Mutational analysis of an antibody Fv designed against a DUF2283 domain

The target is a DUF2283 domain-containing protein from Candidatus Collierbacteria.

Target sequence: MVYKPLIIQYSNGKELIIKPDTVSGEILYSPENDHELHYARITTGSNGEVSVDTLCGLDVGDFTQGLFFETIEDGINRLLSRCSYCFMD

Starting Fv, with heavy (HC) and light (LC) chains each numbered sequentially: VH: EVQLQQSGPVLVKPGASVKISCKASGYTFTKYYLHWVRQSNGKSLEWIGRIKIKSGSTSYKHNFKDKASLTVDKSSSTAYMELHSLTSEDSAVYYCARRINDYWGQGTTLTVSS VL: QAVVTQESALTTSPGETVTLTCRSSTGAETRFSFINWVQEKPDHLFTGLIAGTSKRFPGVPARFSGSLIGDKAALTITGAQTEDEAIYFCALVPIRPKVFGGGTKLTVL

Folding the sequences together gives this model.
Amino acid sequence: MVYKPLIIQYSNGKELIIKPDTVSGEILYSPENDHELHYARITTGSNGEVSVDTLCGLDVGDFTQGLFFETIEDGINRLLSRCSYCFMD
Amino acid sequence: EVQLQQSGPVLVKPGASVKISCKASGYTFTKYYLHWVRQSNGKSLEWIGRIKIKSGSTSYKHNFKDKASLTVDKSSSTAYMELHSLTSEDSAVYYCARRINDYWGQGTTLTVSS
Amino acid sequence: QAVVTQESALTTSPGETVTLTCRSSTGAETRFSFINWVQEKPDHLFTGLIAGTSKRFPGVPARFSGSLIGDKAALTITGAQTEDEAIYFCALVPIRPKVFGGGTKLTVL
């Protein structure tokens, strides 16, 4: 069985396509109601499993309820603050 | 202050099961998922698995899938690892740690002796 | 399944710069996986040092730095101190399963 690629839509409308059975590069993400911008990676399994893992180790819950950002500036324009742990500030 | 407080040392016979606890304080328990790790002979660390607190979703290293069971009690901010069918080879110090290993429990020594 | 290899032991002196290395059996660290470094001191005291290959945790002294050197992750202690005598583990994160190296015992004479 061949699983579909995961399509992530950034806040600016652009798309990121992630093949099955892969790990994405660093991605900017804000979970629903978190109010912070985080670095994360997306892992897709060969079986269609998807996991979003932030650098700070958040339990993000349903990742489809959050927002993905192409740039830090896009997140700041949404009034998100930078997670001090992810950015090590 | 973030703390992960583990249950005390355990001495059991082969074939037994044990349940080790890890009580979290000093942060929002559901914010980060937890890992479990063991250290054998005071040397190498071996990842056992992790649990996402909100959903209870677990992931295990292949050789621990039938050995360990991870659960949480959100109301008491406590994570548990149950170890099954113990043998002397399972004697080790077992740790819980936050996802990125910034904070670790103090360890729980498990001795399996016939 | 990845295997992570570290030096078993290294010796340095106060004030010296020492570099510990961590090699994954999957080759050089990629942009899709990264290394965490953890310090074990006596009494089973484990403390995180570095996340995401190079990012220090809050409160970690500036003498600790992380980097990639060729196909290895590296932990460099610039100006080692006697209290840095410890065992240092690296781990691949966020890969599942998470894989630890065998640990490097650093002696500071």
């Amino acid at each position: 069985m061949v699983y579909k690629p995961l399509i992530i839509q950034y806040s600016n409308g652009k798309e990121l396509i992630i093949k099955p059975d892969t790990v994405s590069g660093e991605i900017l993400y804000s979970p629903e109601n978190d109010h912070e911008l985080h670095y994360a990676r997306i892992t897709t399994g060969s079986n269609g499993e998807v996991s979003v893992d932030t650098l700070c180790g958040l339990d993000v819950g349903d990742f489809t309820q959050g927002l993905f950002f192409e740039t830090i500036e896009d997140g700041i324009n949404r009034l998100l603050s930078r997670c001090s742990y992810c950015f090590m500030d | 202050e973030v703390q992960l407080q583990q249950s005390g040392p355990v001495l059991v016979k082969p074939g037994a099961s044990v349940k080790i606890s890890c009580k979290a304080s000093g942060y929002t328990f559901t914010k980060y998922y937890l890992h479990w790790v063991r250290q054998s002979n005071g040397k190498s660390l071996e990842w056992i698995g992790r649990i996402k607190i909100k959903s209870g979703s677990t992931s295990y290293k292949h050789n621990f899938k039938d050995k360990a069971s991870l659960t949480v009690d959100k109301s008491s901010s406590t994570a548990y690892m149950e170890l099954h069918s113990l043998t002397s080879e399972d004697s080790a110090v077992y740790y819980c740690a936050r996802r990125i290993n910034d904070y670790w429990g103090q360890g729980t020594t498990l001795t399996v002796s016939s | 399944q990845a295997v992570v290899t570290q030096e078993s032991a290294l010796t340095t002196s106060p004030g010296e710069t020492v570099t510990l290395t961590c090699r994954s059996s999957t080759g050089a660290e990629t942009r899709f996986s990264f290394i965490n470094w953890v310090q074990e001191k006596p009494d089973h005291l484990f403390t995180g040092l570095i996340a995401g290959t190079s990012k220090r945790f809050p409160g970690v002294p500036a003498r600790f730095s992380g980097s990639l050197i060729g196909d290895k992750a590296a932990l460099t202690i610039t100006g080692a101190q006697t209290e840095d005598e410890a065992i240092y583990f690296c781990a691949l994160v966020p890969i599942r399963p998470k894989v630890f190296g065998g640990g490097t015992k650093l002696t500071v004479l």

All structures and effects on binding described here are computed predictions, not measurements.

The HC T30->I + HC Y32->F mutations are predicted to compromise affinity for the target. In the starting design, which is the first incumbent, HC T30 grazes target D59 and HC Y32 rests against target L58. Both mutations remove a hydroxyl, but the mutant cannot be placed reliably on the target, so the cause is unresolved.

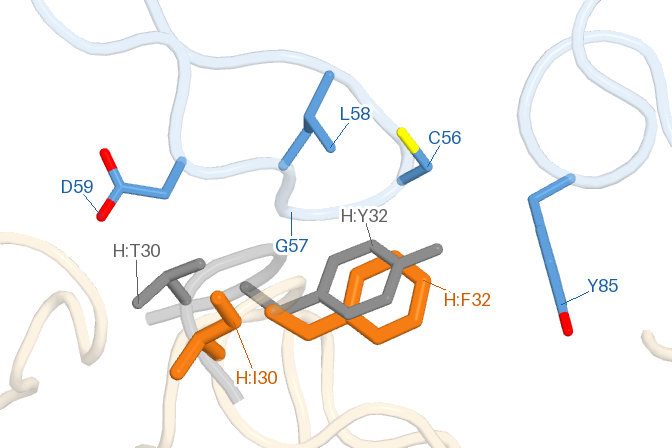
HC Y32->F and HC T30->I near target L58 and D59, with old side chains in gray, new ones in orange and target residues in blue. In every panel, a dashed line is a polar contact in that particular model; the text follows the consensus of the predictions, so the two can differ.

In the model, HC K52->N + LC P94->G is a loss for binding. HC K52 lies at the edge of target S51 and D59, and LC P94 just reaches target R41. The mutant has no dependable binding geometry. Removing a positive charge near an aspartate or loosening CDR-L3 with glycine could each contribute.

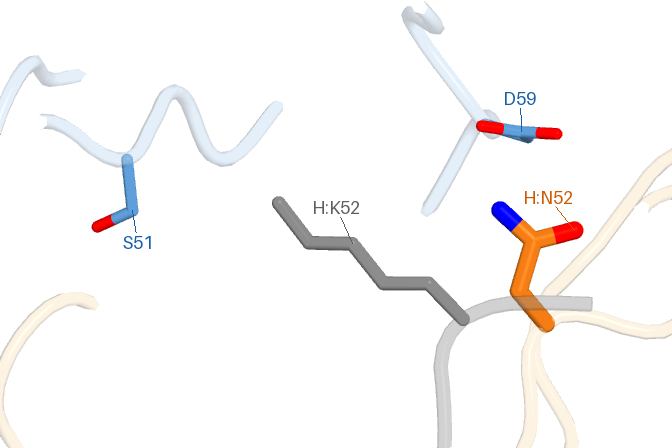
HC K52->N with target S51 and D59.

Once HC I100->K + LC F57->W is in the sequence, predicted affinity is lower. The original residues make nonpolar contacts, HC I100 with target C56 and LC F57 with target Y85. Added charge or bulk may suit this patch poorly, although the modelled complex is too uncertain to show it.

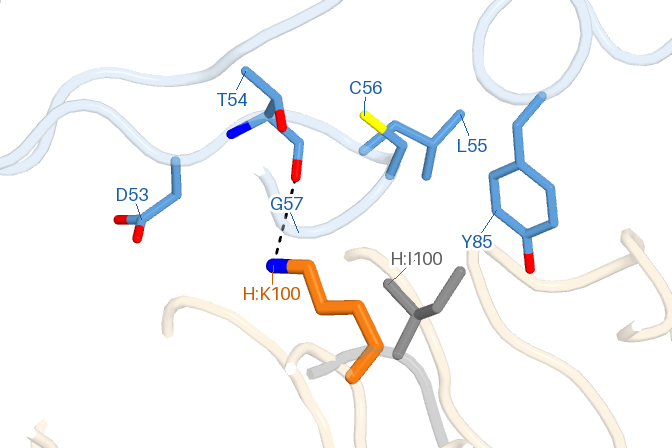
HC I100->K with target L55, C56, G57 and Y85.

The HC Y32->G + HC I100->P + LC P94->A + LC R96->Q mutations are expected to weaken affinity. They alter the side chains that meet target L58, C56 and R41, and remove the charge by which LC R96, also hydrogen-bonded to target S51, pairs with target D53. No trustworthy placement emerges, and the starting design remains the incumbent.

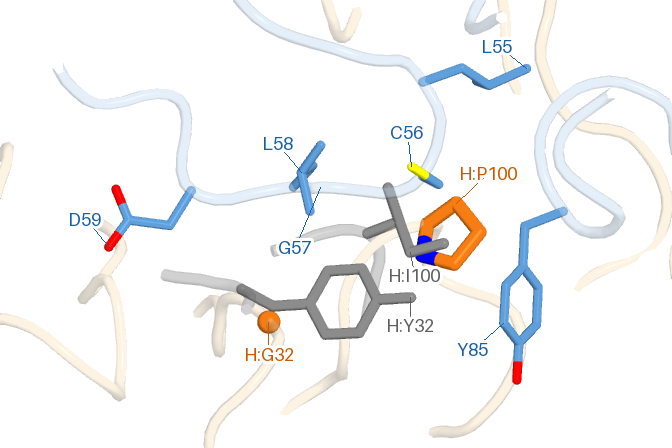
HC I100->P and HC Y32->G with target C56, G57 and L58.

By prediction, HC Y33->K + LC T53->P is a gain for binding. HC K33 replaces the tyrosine's hydrogen bond to target D53 with a salt bridge, keeps the backbone hydrogen bond to target G57 and also lies against that glycine. LC P53 meets target M88, whereas the threonine had no stable contact. LC K55 loses M88, while HC K52 settles against target D59. Charge pairing and the new nonpolar contact are both plausible sources of the gain. The mutant becomes the incumbent.

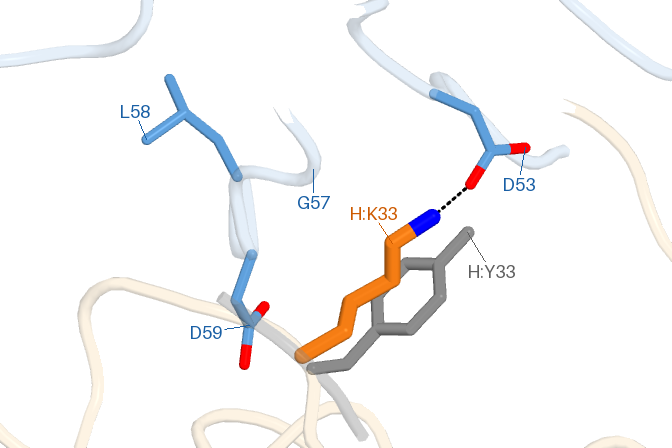
HC Y33->K with target D53, G57 and D59.

With LC F34->Y + LC P94->H in the sequence, predicted affinity is much higher. The proline only brushes target L55, but LC H94 sits against it and hydrogen-bonds to its backbone, a bond proline cannot donate. The ring at LC 34 trades target L55 for M88. LC R31 also gains a backbone hydrogen bond to target E26, and LC K55 reaches target S84. The histidine offers the most direct explanation, although its effect is not isolated. Both mutations are carried forward.

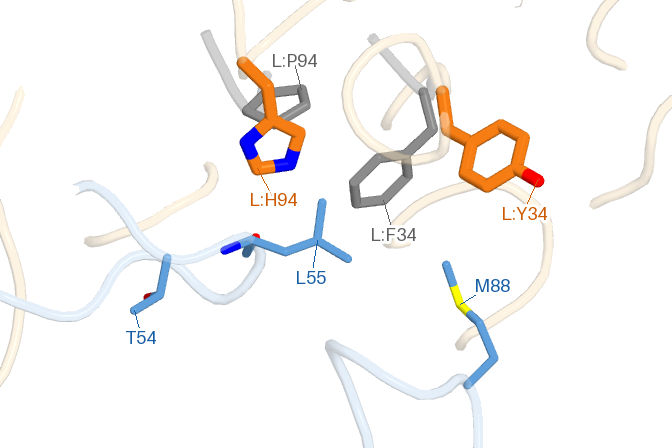
LC P94->H and LC F34->Y with target T54, L55 and M88.

The HC I53->P + HC R99->G + HC I100->V + LC S33->Q mutations are predicted to boost affinity. HC V100 touches both target C56 and Y85, where isoleucine touched only C56, and LC F32 gains target T54. HC P53 exchanges a backbone hydrogen bond to target D59 for close packing. HC G99 gives up the arginine's hydrogen bond to the target C56 backbone and its packing with G57 and Y85, and HC K52 loses a salt bridge to target D53. LC 33 has no lasting contact in either form. A less bulky CDR-H3 may seat better, but the contacts explain the gain only partly. This mutant is the new incumbent.

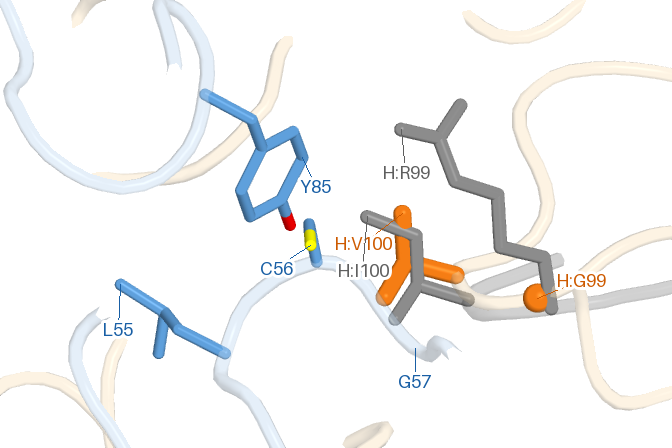
HC I100->V and HC R99->G with target C56, G57 and Y85.

As modelled, HC V100->S + LC F32->M is a large loss for binding. The incumbent's LC F32 ring lies among target E26, A40, R41, T54 and L55, and methionine holds none of these. HC S100 trades nonpolar contact with target C56 and Y85 for hydrogen bonds to the backbone of target L55 and G57. The Fv shifts and LC R31 releases target E26. New contacts, including a hydrogen bond from HC R98 to target Y85, apparently do not compensate.

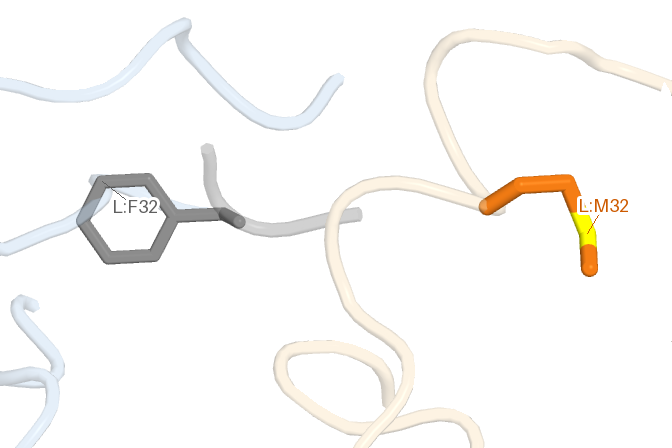
LC F32->M, with the old binder overlaid on the new pose and no target residue near enough to draw.

Once HC K33->Q + HC V100->I + LC R31->Y + LC H94->Y is in place, expected affinity is much lower. HC Q33 reduces the salt bridge with target D53 to a hydrogen bond, and HC I100 loses target Y85. LC Y31 reaches target M88 but forfeits the arginine's salt bridge to target E26 and hydrogen bond to target Y39. LC Y94 retains target L55 but not the histidine's backbone hydrogen bond to target R41. HC K52 and LC R96 take over the pairing with D53, so the light-chain losses may matter more.

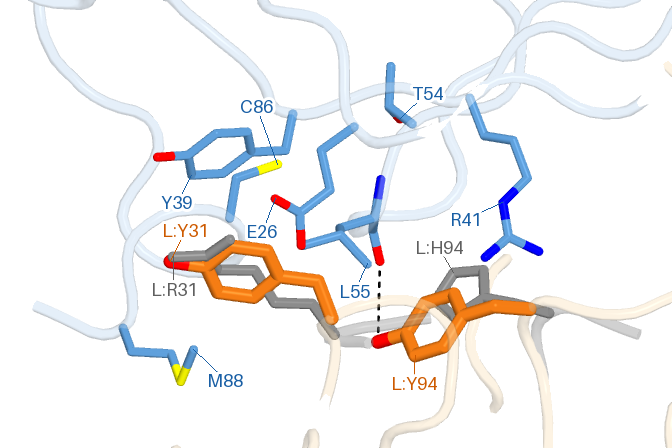
LC R31->Y and LC H94->Y with target E26, Y39, R41 and L55.

The HC V100->I + LC H94->T mutations sharply reduce predicted affinity. HC I100 again misses target Y85, and LC T94 keeps none of the histidine's contacts with target R41 and L55, perhaps because it is too short. LC R31 also loses its backbone hydrogen bond to target E26 and its bond to target Y39, and LC P53 leaves target M88. The neighboring light-chain loops thus appear to depend on one another.

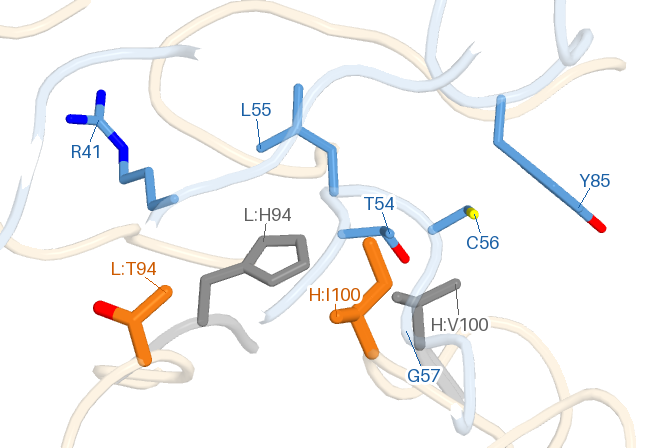
HC V100->I and LC H94->T with target R41, L55, C56 and Y85.

In the calculations, HC K31->R + LC F57->Y is a major loss for binding. HC R31 preserves the lysine's contacts with target L58 and D59 and adds salt bridges to target D34 and E36, while LC Y57 stays against target Y85. These local contacts do not explain the result. The cost may lie in CDR-L1, where LC R31 loses hydrogen bonds to target E26 and Y39 and LC F32 loses target T54.

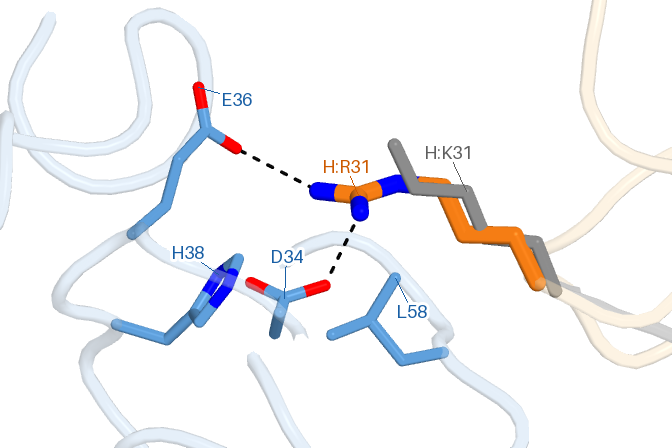
HC K31->R with target D34, E36 and L58.

With HC G99->I + LC F32->V in the sequence, modelled affinity is far lower. HC I99 reaches target C56 and Y85, whereas glycine only skims target G57, but LC V32 loses the whole surface covered by the phenylalanine. The Fv moves, separating HC P53 from target D59 and breaking the hydrogen bonds of HC K54 to that residue. Either added bulk in CDR-H3 or the missing ring could drive the displacement.

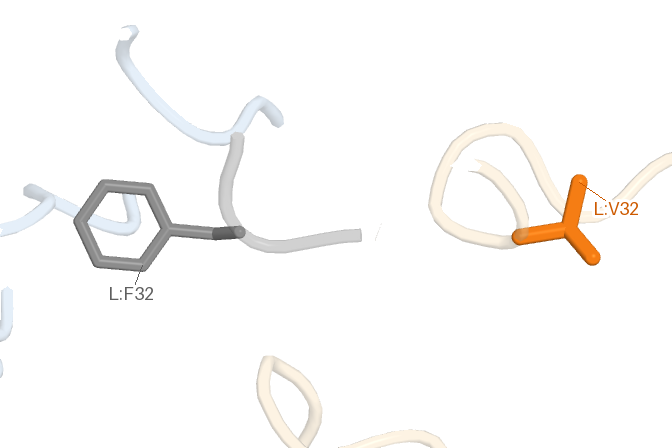
LC F32->V, with the old binder superposed on the new pose and no target residue within drawing range.

The HC K52->W + HC G99->E + LC N36->H + LC H94->Y mutations are predicted to compromise affinity severely. In the incumbent, HC K52 adjoins target D59, HC G99 borders target G57, LC N36 hydrogen-bonds to target Y85 and LC H94 holds target R41 and L55. Every replacement is larger, so crowding is plausible, but the mutant's position is too uncertain to identify a cause.

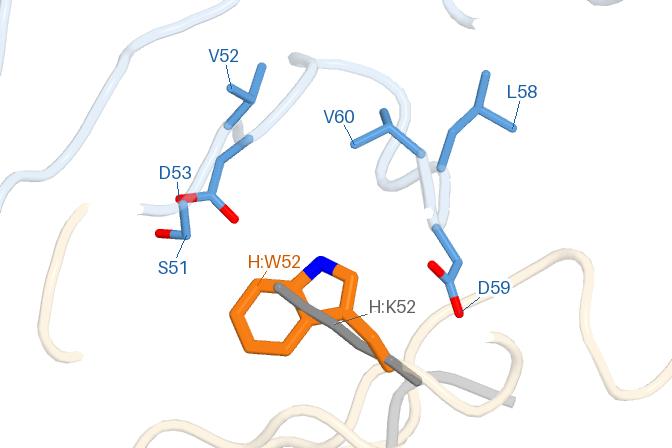
HC K52->W with target S51, D53 and D59.

By computation, LC G52->W + LC H94->E is a heavy loss for binding. LC G52 is marginally in contact with target M88, yet tryptophan finds no stable partner. LC E94 abandons target R41 and L55, forming no salt bridge with the arginine. LC R31 again loses hydrogen bonds to target E26 and Y39, and LC F32 loses target T54. The resemblance to the LC T94 mutant suggests that the histidine helps seat CDR-L1.

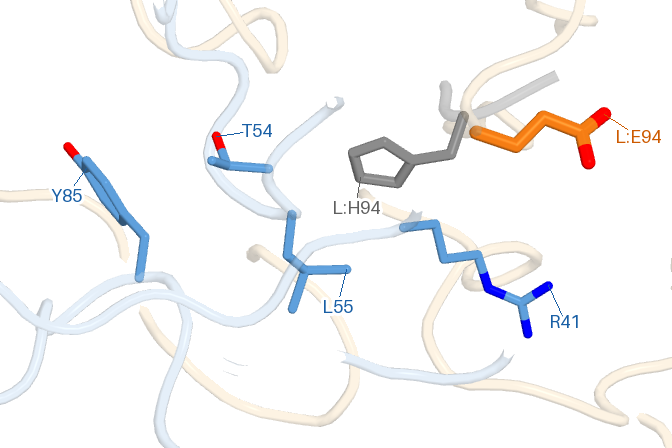
LC H94->E with target R41, T54 and L55.

Once HC V100->I + LC R31->E is introduced, predicted affinity is much lower. Here HC I100 retains both target C56 and Y85. LC E31, however, loses the arginine's entire hold on target E26, Y39 and L55, and the adjacent LC F32 leaves target A40, R41 and T54. Repulsion between the new glutamate and target E26 is a likely contributor.

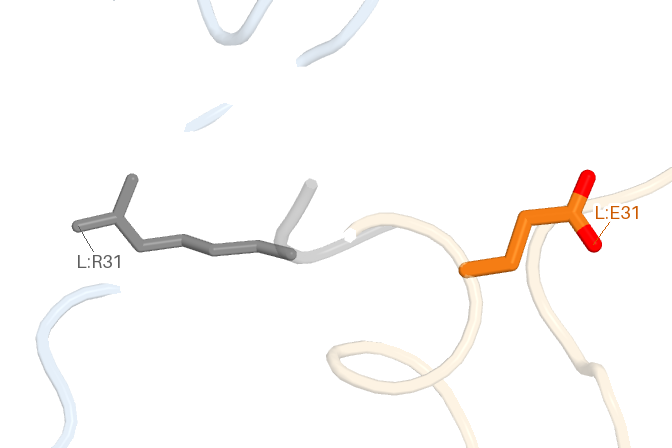
LC R31->E, with the old binder laid over the new pose and no target residue close enough to show.

The HC K33->L + HC K52->R + HC K54->S + LC A51->V mutations greatly diminish computed affinity. HC L33 keeps the backbone hydrogen bond to target G57 but cannot pair with target D53. HC R52 remains against target D59, and HC S54 still hydrogen-bonds to it, though without the lysine's packing. Framework residue LC V51 loses the alanine's contact with target Y85. The Fv repositions and CDR-L1 loosens, plausibly through lost charge pairing or a poorer fit at Y85.

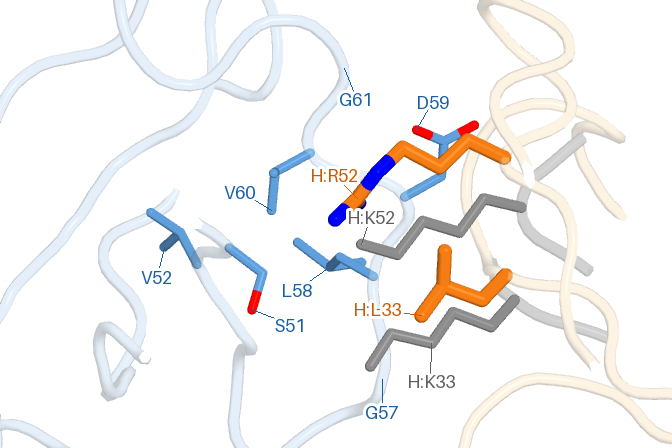
HC K33->L and HC K52->R with target G57, L58 and D59.

In the model, LC Y34->F + LC G52->I makes little difference to binding. Both original residues now only graze target M88. LC F34 makes no persistent contact, while LC I52 nestles against target L55, Y85 and M88. The tyrosine hydroxyl may be dispensable, or the two effects may cancel. The incumbent is retained.

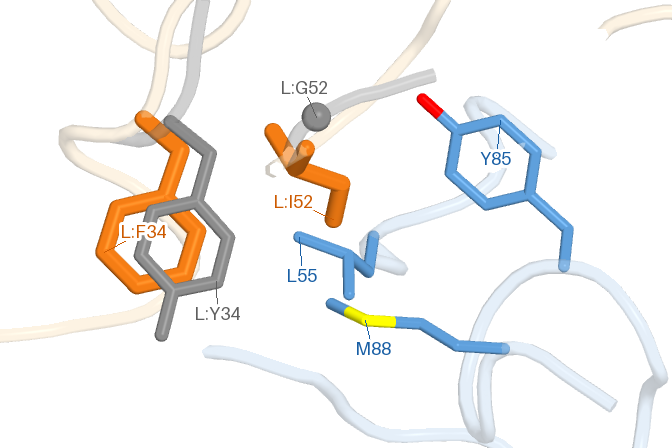
LC G52->I and LC Y34->F with target L55, Y85 and M88.

With HC K31->H + LC F32->Y in the sequence, expected affinity is far lower. HC H31 keeps target L58 and D59 and adds a hydrogen bond to target D34. LC Y32 keeps target E26 and R41 but loses A40, T54 and L55, suggesting little room for a hydroxyl. LC R31 and LC H94 also lose hydrogen bonds. Because the HC R31 mutant disturbs CDR-L1 as well, the tyrosine may not be solely responsible.

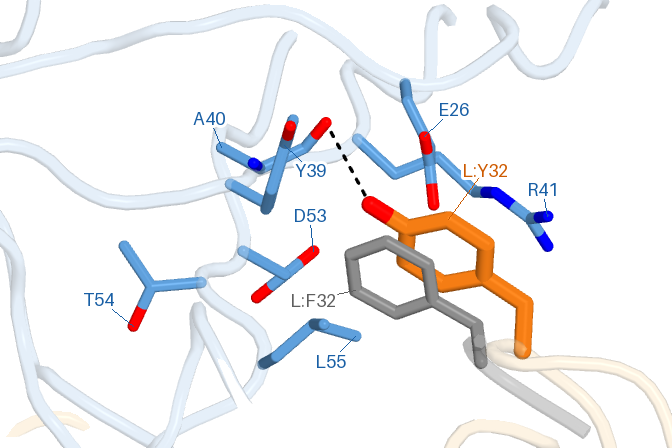
LC F32->Y with target E26, A40, R41, T54 and L55.

The best design overall carries HC Y33->K + HC I53->P + HC R99->G + HC I100->V + LC S33->Q + LC F34->Y + LC T53->P + LC P94->H. It is predicted to bind far better than the starting design, and its interface is modelled with confidence.

Final sequence: VH: EVQLQQSGPVLVKPGASVKISCKASGYTFTKYKLHWVRQSNGKSLEWIGRIKPKSGSTSYKHNFKDKASLTVDKSSSTAYMELHSLTSEDSAVYYCARGVNDYWGQGTTLTVSS VL: QAVVTQESALTTSPGETVTLTCRSSTGAETRFQYINWVQEKPDHLFTGLIAGPSKRFPGVPARFSGSLIGDKAALTITGAQTEDEAIYFCALVHIRPKVFGGGTKLTVL

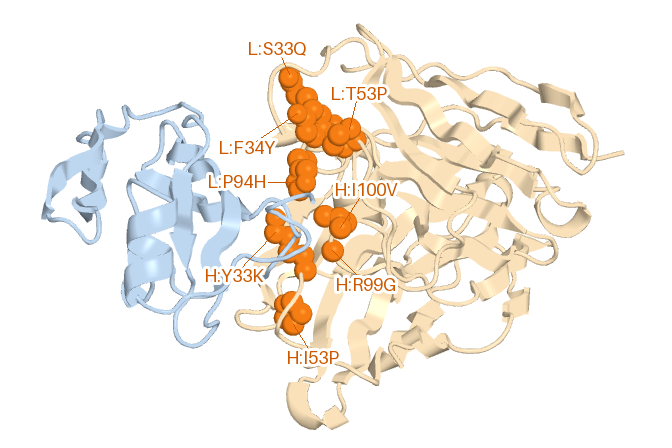
The final complex, with the target in pale blue, the binder in pale orange and side chains that differ from the start as orange spheres.

The predictions favor a light chain that holds the target surface around E26, Y39, R41 and L55. This calls for arginine at LC 31 to pair with E26, phenylalanine at LC 32 to cover the adjoining patch, and histidine at LC 94 to pack with L55 and bond to its backbone. On the heavy chain, they favor lysine at HC 33 opposite target D53, with HC K31, Y32, K52, P53 and K54 surrounding target L58 and D59 and backbone hydrogen bonds to target G57 and D59 preserved. Target C56, Y85 and M88 are best met by mostly nonpolar residues, namely HC V100 beside a small HC G99, and LC A51, P53 and F57, with LC K55 alongside and LC N36 hydrogen-bonding to Y85.

The predictions argue against negative charge near target E26, removal of the positive charge at HC 33, and any tested replacement of LC F32 or of LC H94. Reaching for target D34 or E36 brings no predicted benefit in mutants where CDR-L1 loosens. Since every mutant combines several mutations, these preferences are inferences and not isolated effects.